User: The target is a bacterial Dabb family protein, and the site is a helical patch on its surface.

Target sequence: MIRHVIMLKLHEFADGCDKQTNARRVKEMMEAMRGNVAGLHSFEVGINQLDGPQAFDVVLISTLESWEALEAYRVHPLHLEVVELLKKVRSDRVVVDWEIAAT

Starting 68-residue minibinder: QERRYSRRELIRRIRDLYREAASISSAFGPLQIPAGVSDRYLEAAAEIHLETAANLRARRAARRRRQQ

Folding the sequences together gives this model.
Amino acid sequence: MIRHVIMLKLHEFADGCDKQTNARRVKEMMEAMRGNVAGLHSFEVGINQLDGPQAFDVVLISTLESWEALEAYRVHPLHLEVVELLKKVRSDRVVVDWEIAAT
Amino acid sequence: QERRYSRRELIRRIRDLYREAASISSAFGPLQIPAGVSDRYLEAAAEIHLETAANLRARRAARRRRQQ
């Protein structure tokens, strides 16, 4: 299995909304993927609650069945909708992907 | 780059890249392009489909090296 972790930094204002509103929009769209993407397992979205010079704003922690399932997820229509919003509101993105043992 | 792809050209690129991906892995089901999506959606989709095809090719090549 593959653990897929993304952390996002959002603009203070983008797409007509402030950062708090955009973080909720992003989380809502990500939650729509839960249970609707084949090969997508454990799925958690968090919004940061502790400000700081190194703090990011949104985290996605997920598990995919395989490296090929991760690539299929990337092009899934629901994920592409998230990407469309993120291109308007995110200022930075970091990612870590690694293999884990199936539990 | 000032060259812009038409909507039809973007969809064709997406379809061709997805066909390649599906030939490599059964993780890819039927291609779904929702009706009425924006040009921005299609541009982002084409970029990601290109990356996905490249990643799948790279993993296939690495697997072949291990089998030699």

How do they meet?

Advisor: The target offers a nonpolar centre, V75, P77, L80 and V83, flanked by charged E68, E71, R74, E84 and K87. The binder covers it mainly with helix 2, helped by Y18 in helix 1 and the connecting loop. Below, residues numbered 65 or higher are the target's, and the rest are the binder's. All structures and binding effects are model predictions, so experiments might show something different.

User: What does the first step, Q32R, A45P and N55D, do?

Advisor: Predicted affinity falls sharply. Loop residue Q32 only grazes P77, while in helix 2, A45 touches L80 and N55 hydrogen-bonds to E71. The variant cannot be placed reliably, but proline may distort the helix and aspartate may repel E71.

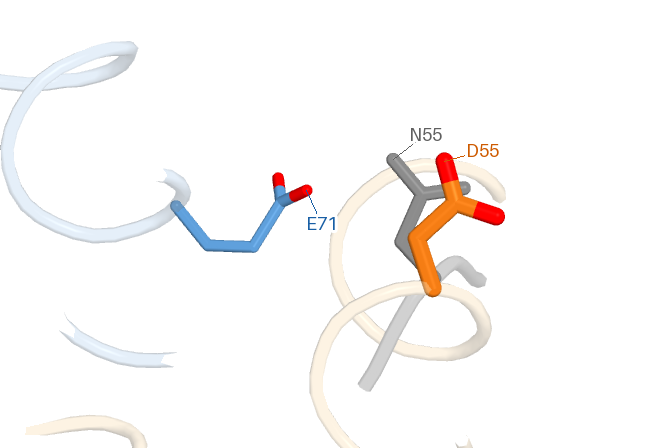
N55D overlaid on the earlier pose beside E71, with the old side chain gray, the new one orange and target residues blue. Each close-up shows one of several predicted models, with close polar atoms joined by dashes; the text goes by what most predictions agree on, which may be fewer bonds.

User: What about G29E with T52F?

Advisor: The pair scores far below the start. G29 in the loop has no lasting contact, whereas T52 in helix 2 hydrogen-bonds to E71 and touches V75. Phenylalanine may be too large there, though the new arrangement is uncertain.

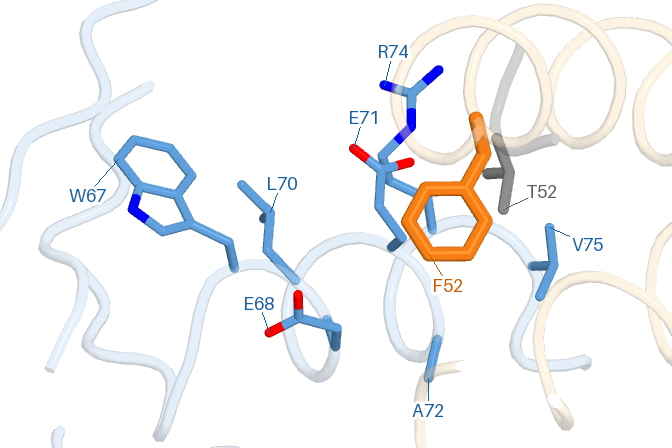
T52F overlaid on the earlier pose, near target E71, R74 and V75.

User: And A44N, L50R and N55R, all in helix 2?

Advisor: Predicted affinity rises, and this becomes the working design. N44 keeps alanine's contact with K87 and adds V83. R55 replaces a hydrogen bond to E71 with a salt bridge, though it sits near the positive R74. Position 50 makes no steady contact either way, and the R40–K88 and Y41–E84 contacts disappear. The new charge pair plausibly helps, but no substitution is isolated.

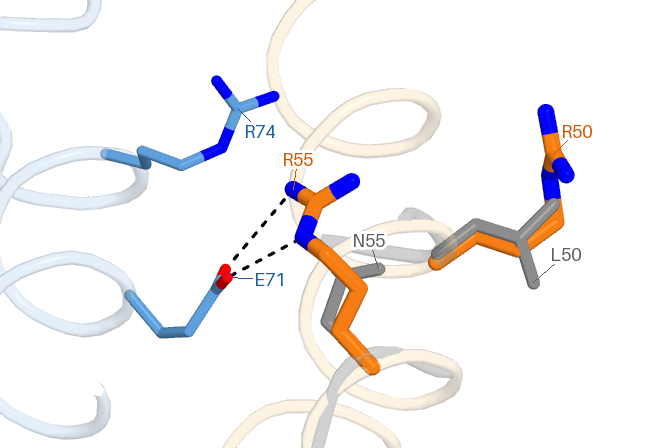
N55R and L50R, with target E71 and R74.

User: What happens with N44D and T52V?

Advisor: Predicted affinity is about unchanged, so neither is kept. D44 forms a salt bridge with K87 but leaves V83. V52 gives up the hydrogen bond, still touches E71 and V75, and adds R74. Y41 also loses E81. Gains and losses may cancel, and valine's similarity in size to threonine probably lets it fit.

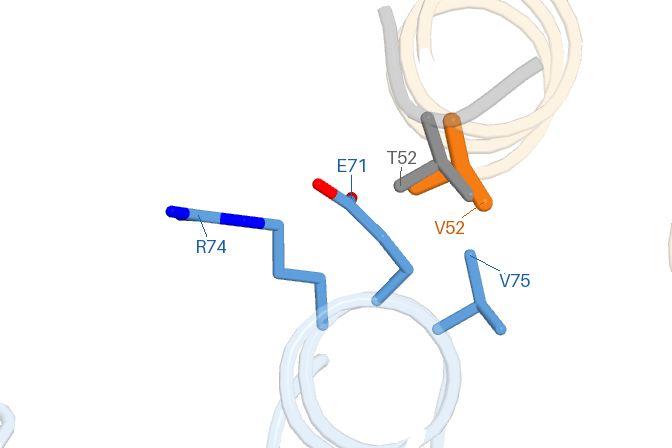
T52V among target E71, R74 and V75.

User: How do Y18K and A27R fare?

Advisor: They are expected to hurt badly. Y18 rests against V75, a contact lysine does not maintain. At loop position 27, arginine trades E68 for A69, A72 and a salt bridge with E65. I48 gains V75, but R59 loses its salt bridge to E68. The added contacts apparently cannot offset the lost ones.

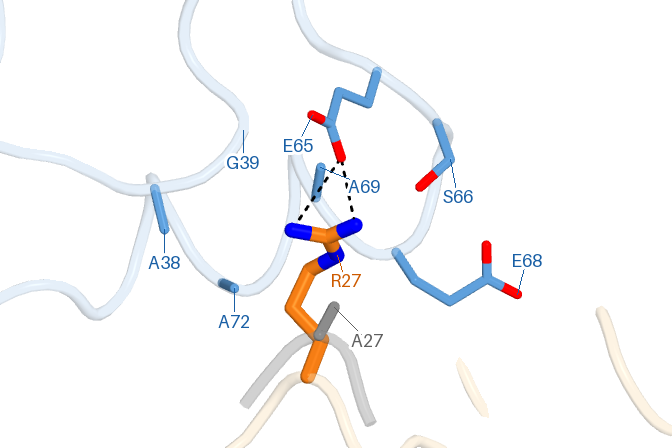
A27R with target E65, E68, A69 and A72.

User: What of A45I, I48Q and R55Y?

Advisor: The predicted effect is strongly negative. A45 and I48 both meet L80, I48 also reaches R74 and V83, and R55 pairs with E71. No dependable complex emerges. Crowding at 45, a polar group on the nonpolar centre and the missing charge could each contribute.

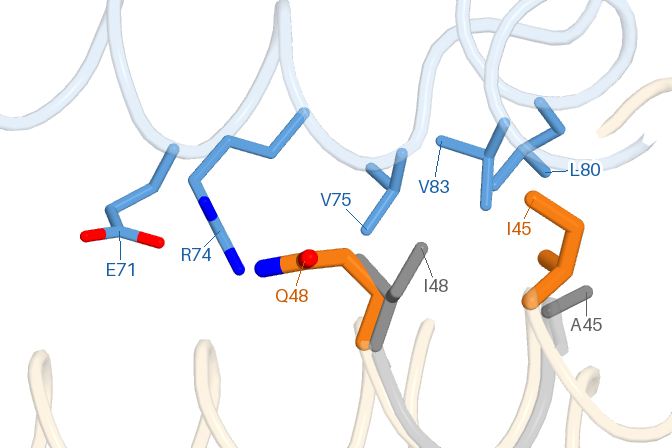
I48Q and A45I overlaid on the earlier pose, near target R74, L80 and V83.

User: And E47L with E51P?

Advisor: This variant is predicted to bind far worse. Its placement is unclear, but leucine cannot reproduce E47's salt bridge with K87. E51 has no steady partner in the working design, so any harm from proline probably comes through disrupting helix 2.

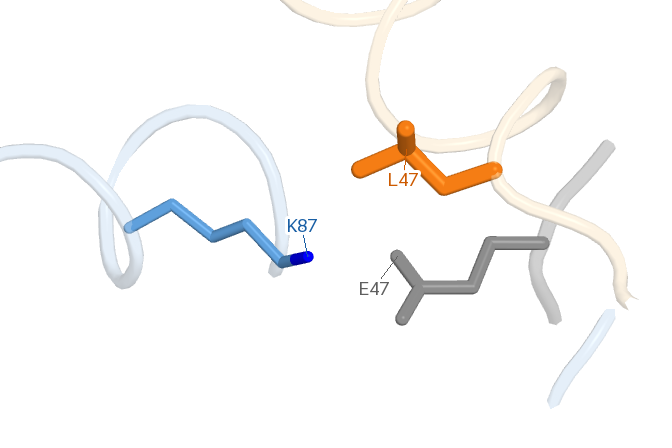
E47L overlaid on the earlier pose, beside target K87.

User: Suppose I48V is combined with T52F?

Advisor: Predicted affinity falls steeply, leaving the binding geometry unresolved. Valine shortens the side chain that reaches R74, L80 and V83, while phenylalanine puts bulk where threonine fits against E71 and V75. Either could spoil the fit.

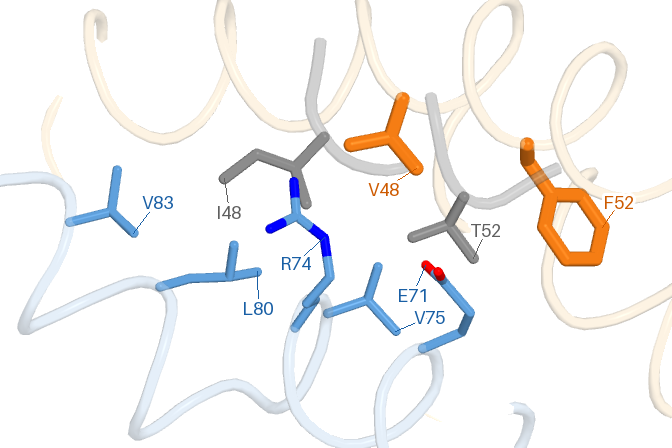
I48V and T52F overlaid on the earlier pose, facing target E71, V75, L80 and V83.

User: What do S25F, F28Y and E51W give?

Advisor: They score far below the working design. In the loop, S25 touches E68 and F28 lies over E71, A72 and V75, while E51 lacks a regular contact. All three grow, so crowding is possible, but there is no trustworthy structure to check.

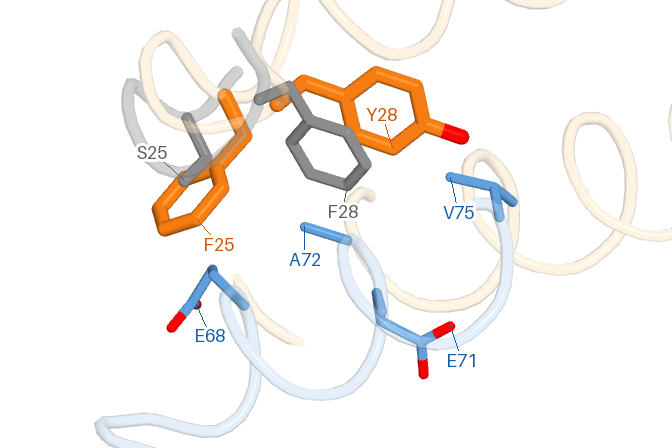
F28Y and S25F overlaid on the earlier pose, with target E68, E71, A72 and V75.

User: How about Y41I and H49L in helix 2?

Advisor: These are expected to hurt greatly. Y41 lies against L80 and E81, and H49 against V75. The new contacts are uncertain, but branched aliphatic side chains may be poor stand-ins for these flat rings.

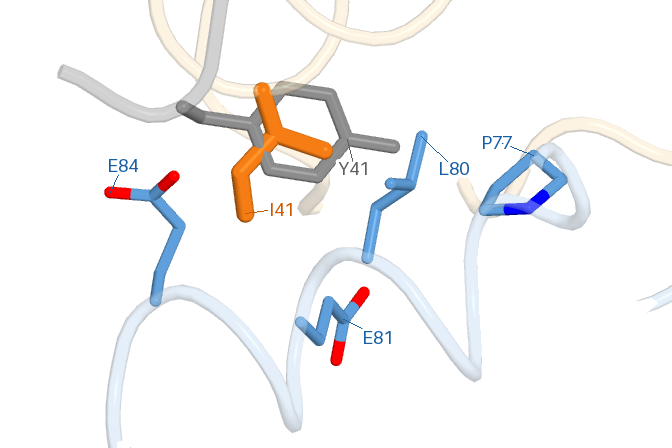
Y41I with target P77, L80, E81 and E84.

User: And E47Q, T52L and R59L?

Advisor: Predicted affinity falls a long way. The step removes the charges behind two salt bridges, E47–K87 and R59–E68, along with the hydroxyl that bonds to E71. Lost charge pairing or extra bulk at 52 may explain why the binder finds no clear position.

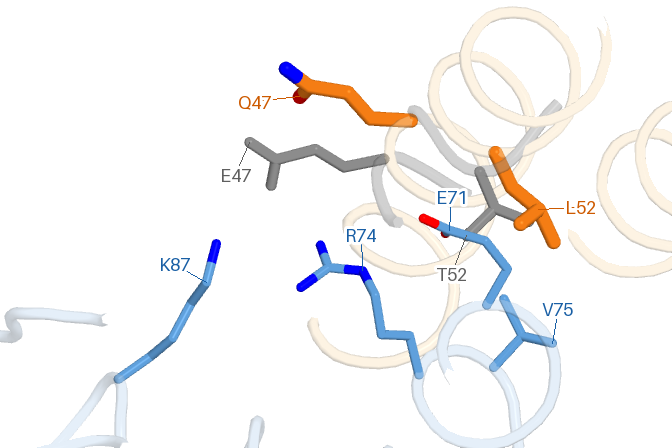
T52L and E47Q overlaid on the earlier pose, near target E71, V75 and K87.

User: What follows from F28W, E51S and T52I?

Advisor: The variant is predicted to bind much worse, with no reliable placement. F28 and T52 share E71 and V75 as partners, so enlarging both may overfill that space. E51 has no steady contact to lose.

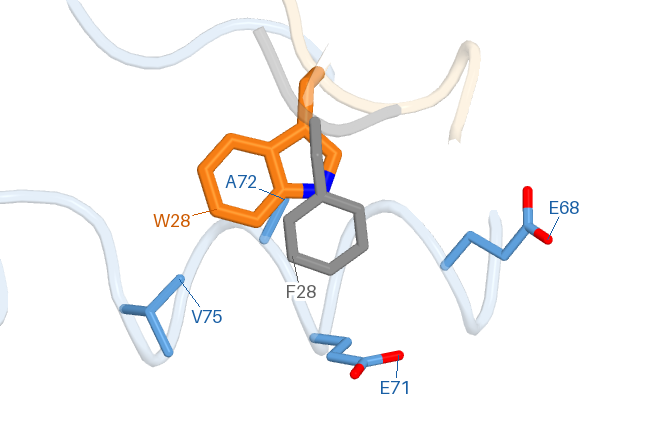
F28W beside target E68, E71, A72 and V75.

User: What about F28H, N44Y and R59V?

Advisor: The predicted effect is heavily negative, and the new contacts are unknown. Histidine makes the ring over V75 more polar, tyrosine adds bulk by V83 and K87, and valine lacks arginine's reach toward W67 and its charge for E68. Any of these might matter.

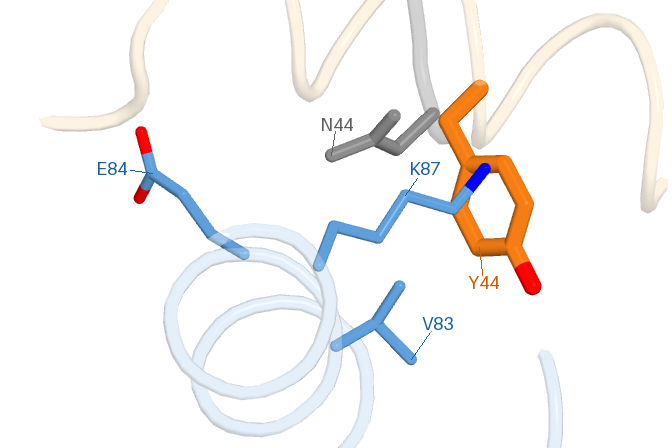
N44Y overlaid on the earlier pose, with target V83, E84 and K87.

User: And F28N, N44Q and R59Q at the same positions?

Advisor: These also score far below the working design. Q44 lengthens the amide near V83 and K87, N28 removes the ring covering A72 and V75, and Q59 cannot form a salt bridge with E68. The latter two seem likelier causes, though no convincing complex confirms it.

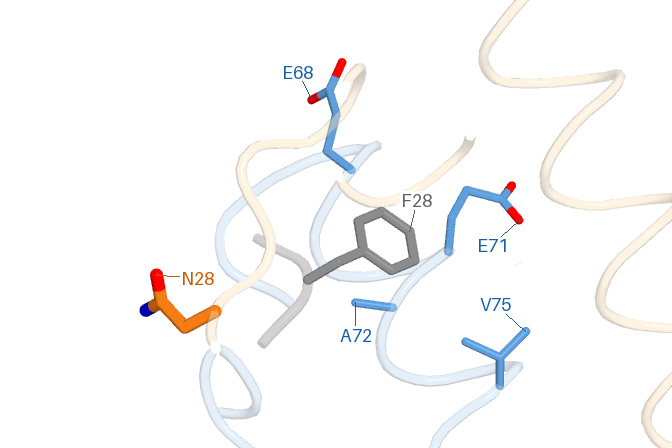
F28N overlaid on the earlier pose, by target E71, A72 and V75.

User: How does the step with Y41Q, E47I and I48M turn out?

Advisor: Predicted affinity falls sharply. Q41 touches E84 in place of tyrosine's L80 and E81, and I47 loses the K87 salt bridge. M48 retains isoleucine's partners, R74, L80 and V83, while N44 takes over from S38 in hydrogen-bonding to E84. That points to positions 41 and 47 without proving either responsible.

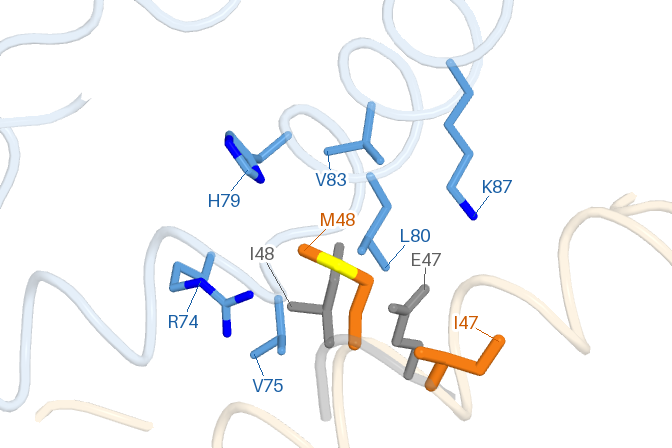
I48M and E47I with target R74, L80, V83 and K87.

User: What do A21M and A46Y do?

Advisor: The pair is expected to help, and both enter the working design. Neither alanine steadily contacts the target. M21 in helix 1 just brushes V75, and Y46 in helix 2 still has no regular partner. S25 gains a hydrogen bond to E68, while the T52–E71 hydrogen bond and R59–E68 salt bridge disappear. These contacts do not clearly explain the gain; the larger side chains might steady the binder itself.

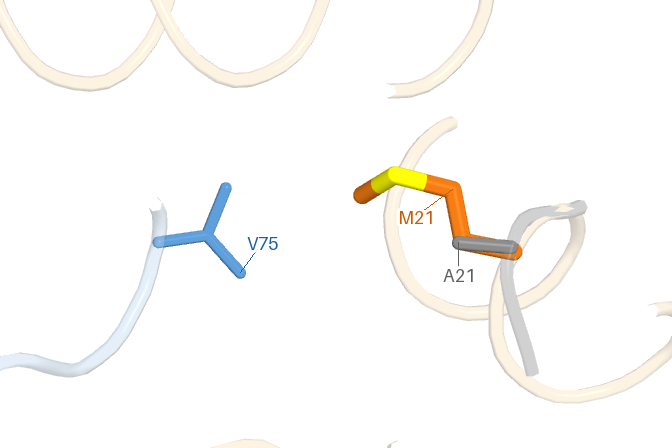
A21M beside target V75.

User: What about E47D, H49L and T52F?

Advisor: They score far below the new working design, with no settled binding mode. Aspartate keeps the charge but shortens the reach to K87, and the other two reshape the surface against V75. Every variant carrying T52F so far fares poorly, though always alongside other substitutions.

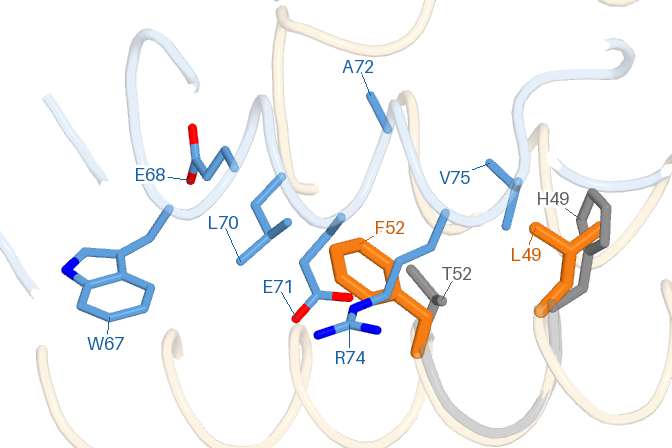
T52F and H49L overlaid on the earlier pose, near target E71, R74 and V75.

User: And T52K, L56E and R59W?

Advisor: The predicted effect is strongly negative. Lysine may be too long for threonine's place against E71 and V75. Glutamate may be repelled by E68 and E71, which L56 skims, and tryptophan changes the shape meeting W67. These remain guesses, since the binder's position is uncertain.

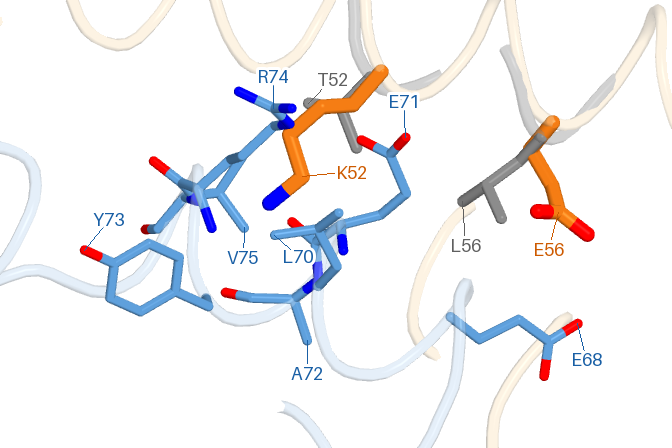
T52K and L56E overlaid on the earlier pose, with target E68, E71 and V75.

User: What happens with R40W and R63Y?

Advisor: The variant is predicted to bind far worse and cannot be placed with confidence. Toward opposite ends of helix 2, R40 only grazes E84 and K87, and R63 grazes E68. Such light contacts explain little, though positive charge near those glutamates may matter.

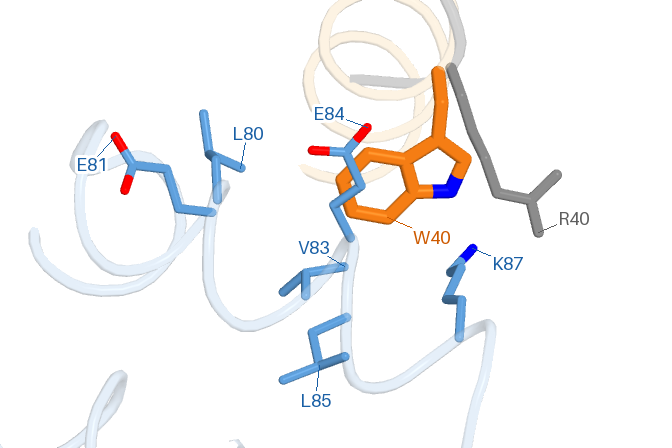
R40W overlaid on the earlier pose, near target E81, E84 and K87.

User: Which design is best overall, and what does this target want?

Advisor: The best carries A21M, A44N, A46Y, L50R and N55R. It is predicted to bind better than the start, with a confidently modelled interface.

Final sequence: QERRYSRRELIRRIRDLYREMASISSAFGPLQIPAGVSDRYLENAYEIHRETAARLRARRAARRRRQQ

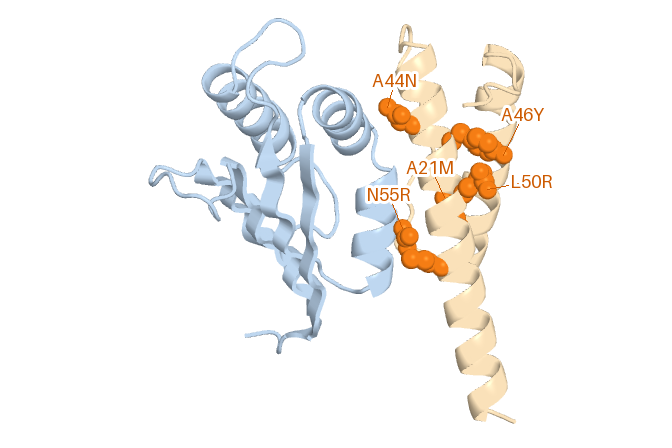
The whole final complex, with the target pale blue, the binder pale orange and side chains that differ from the start as orange spheres.

The predictions favor a close fit over the target's nonpolar centre. Binder rings Y18, F28 and H49 surround V75, along with a small branched residue at 52, where threonine or apparently valine fits. Aromatic Y41, small A45 and hydrophobic I48 cover L80, and Y41 also hydrogen-bonds to the backbone of P77.

At the rim, they favor complementary partners: E47 for K87, R55 for E71, and the hydroxyls of S25 and S38 for E68 and E84, with the long R59 reaching W67.

They disfavor variants with proline in helix 2, bulk at 52, replacements for the interface rings, or loss of E47 or the rim arginines. Because every step combines substitutions, these position-by-position preferences remain inferences.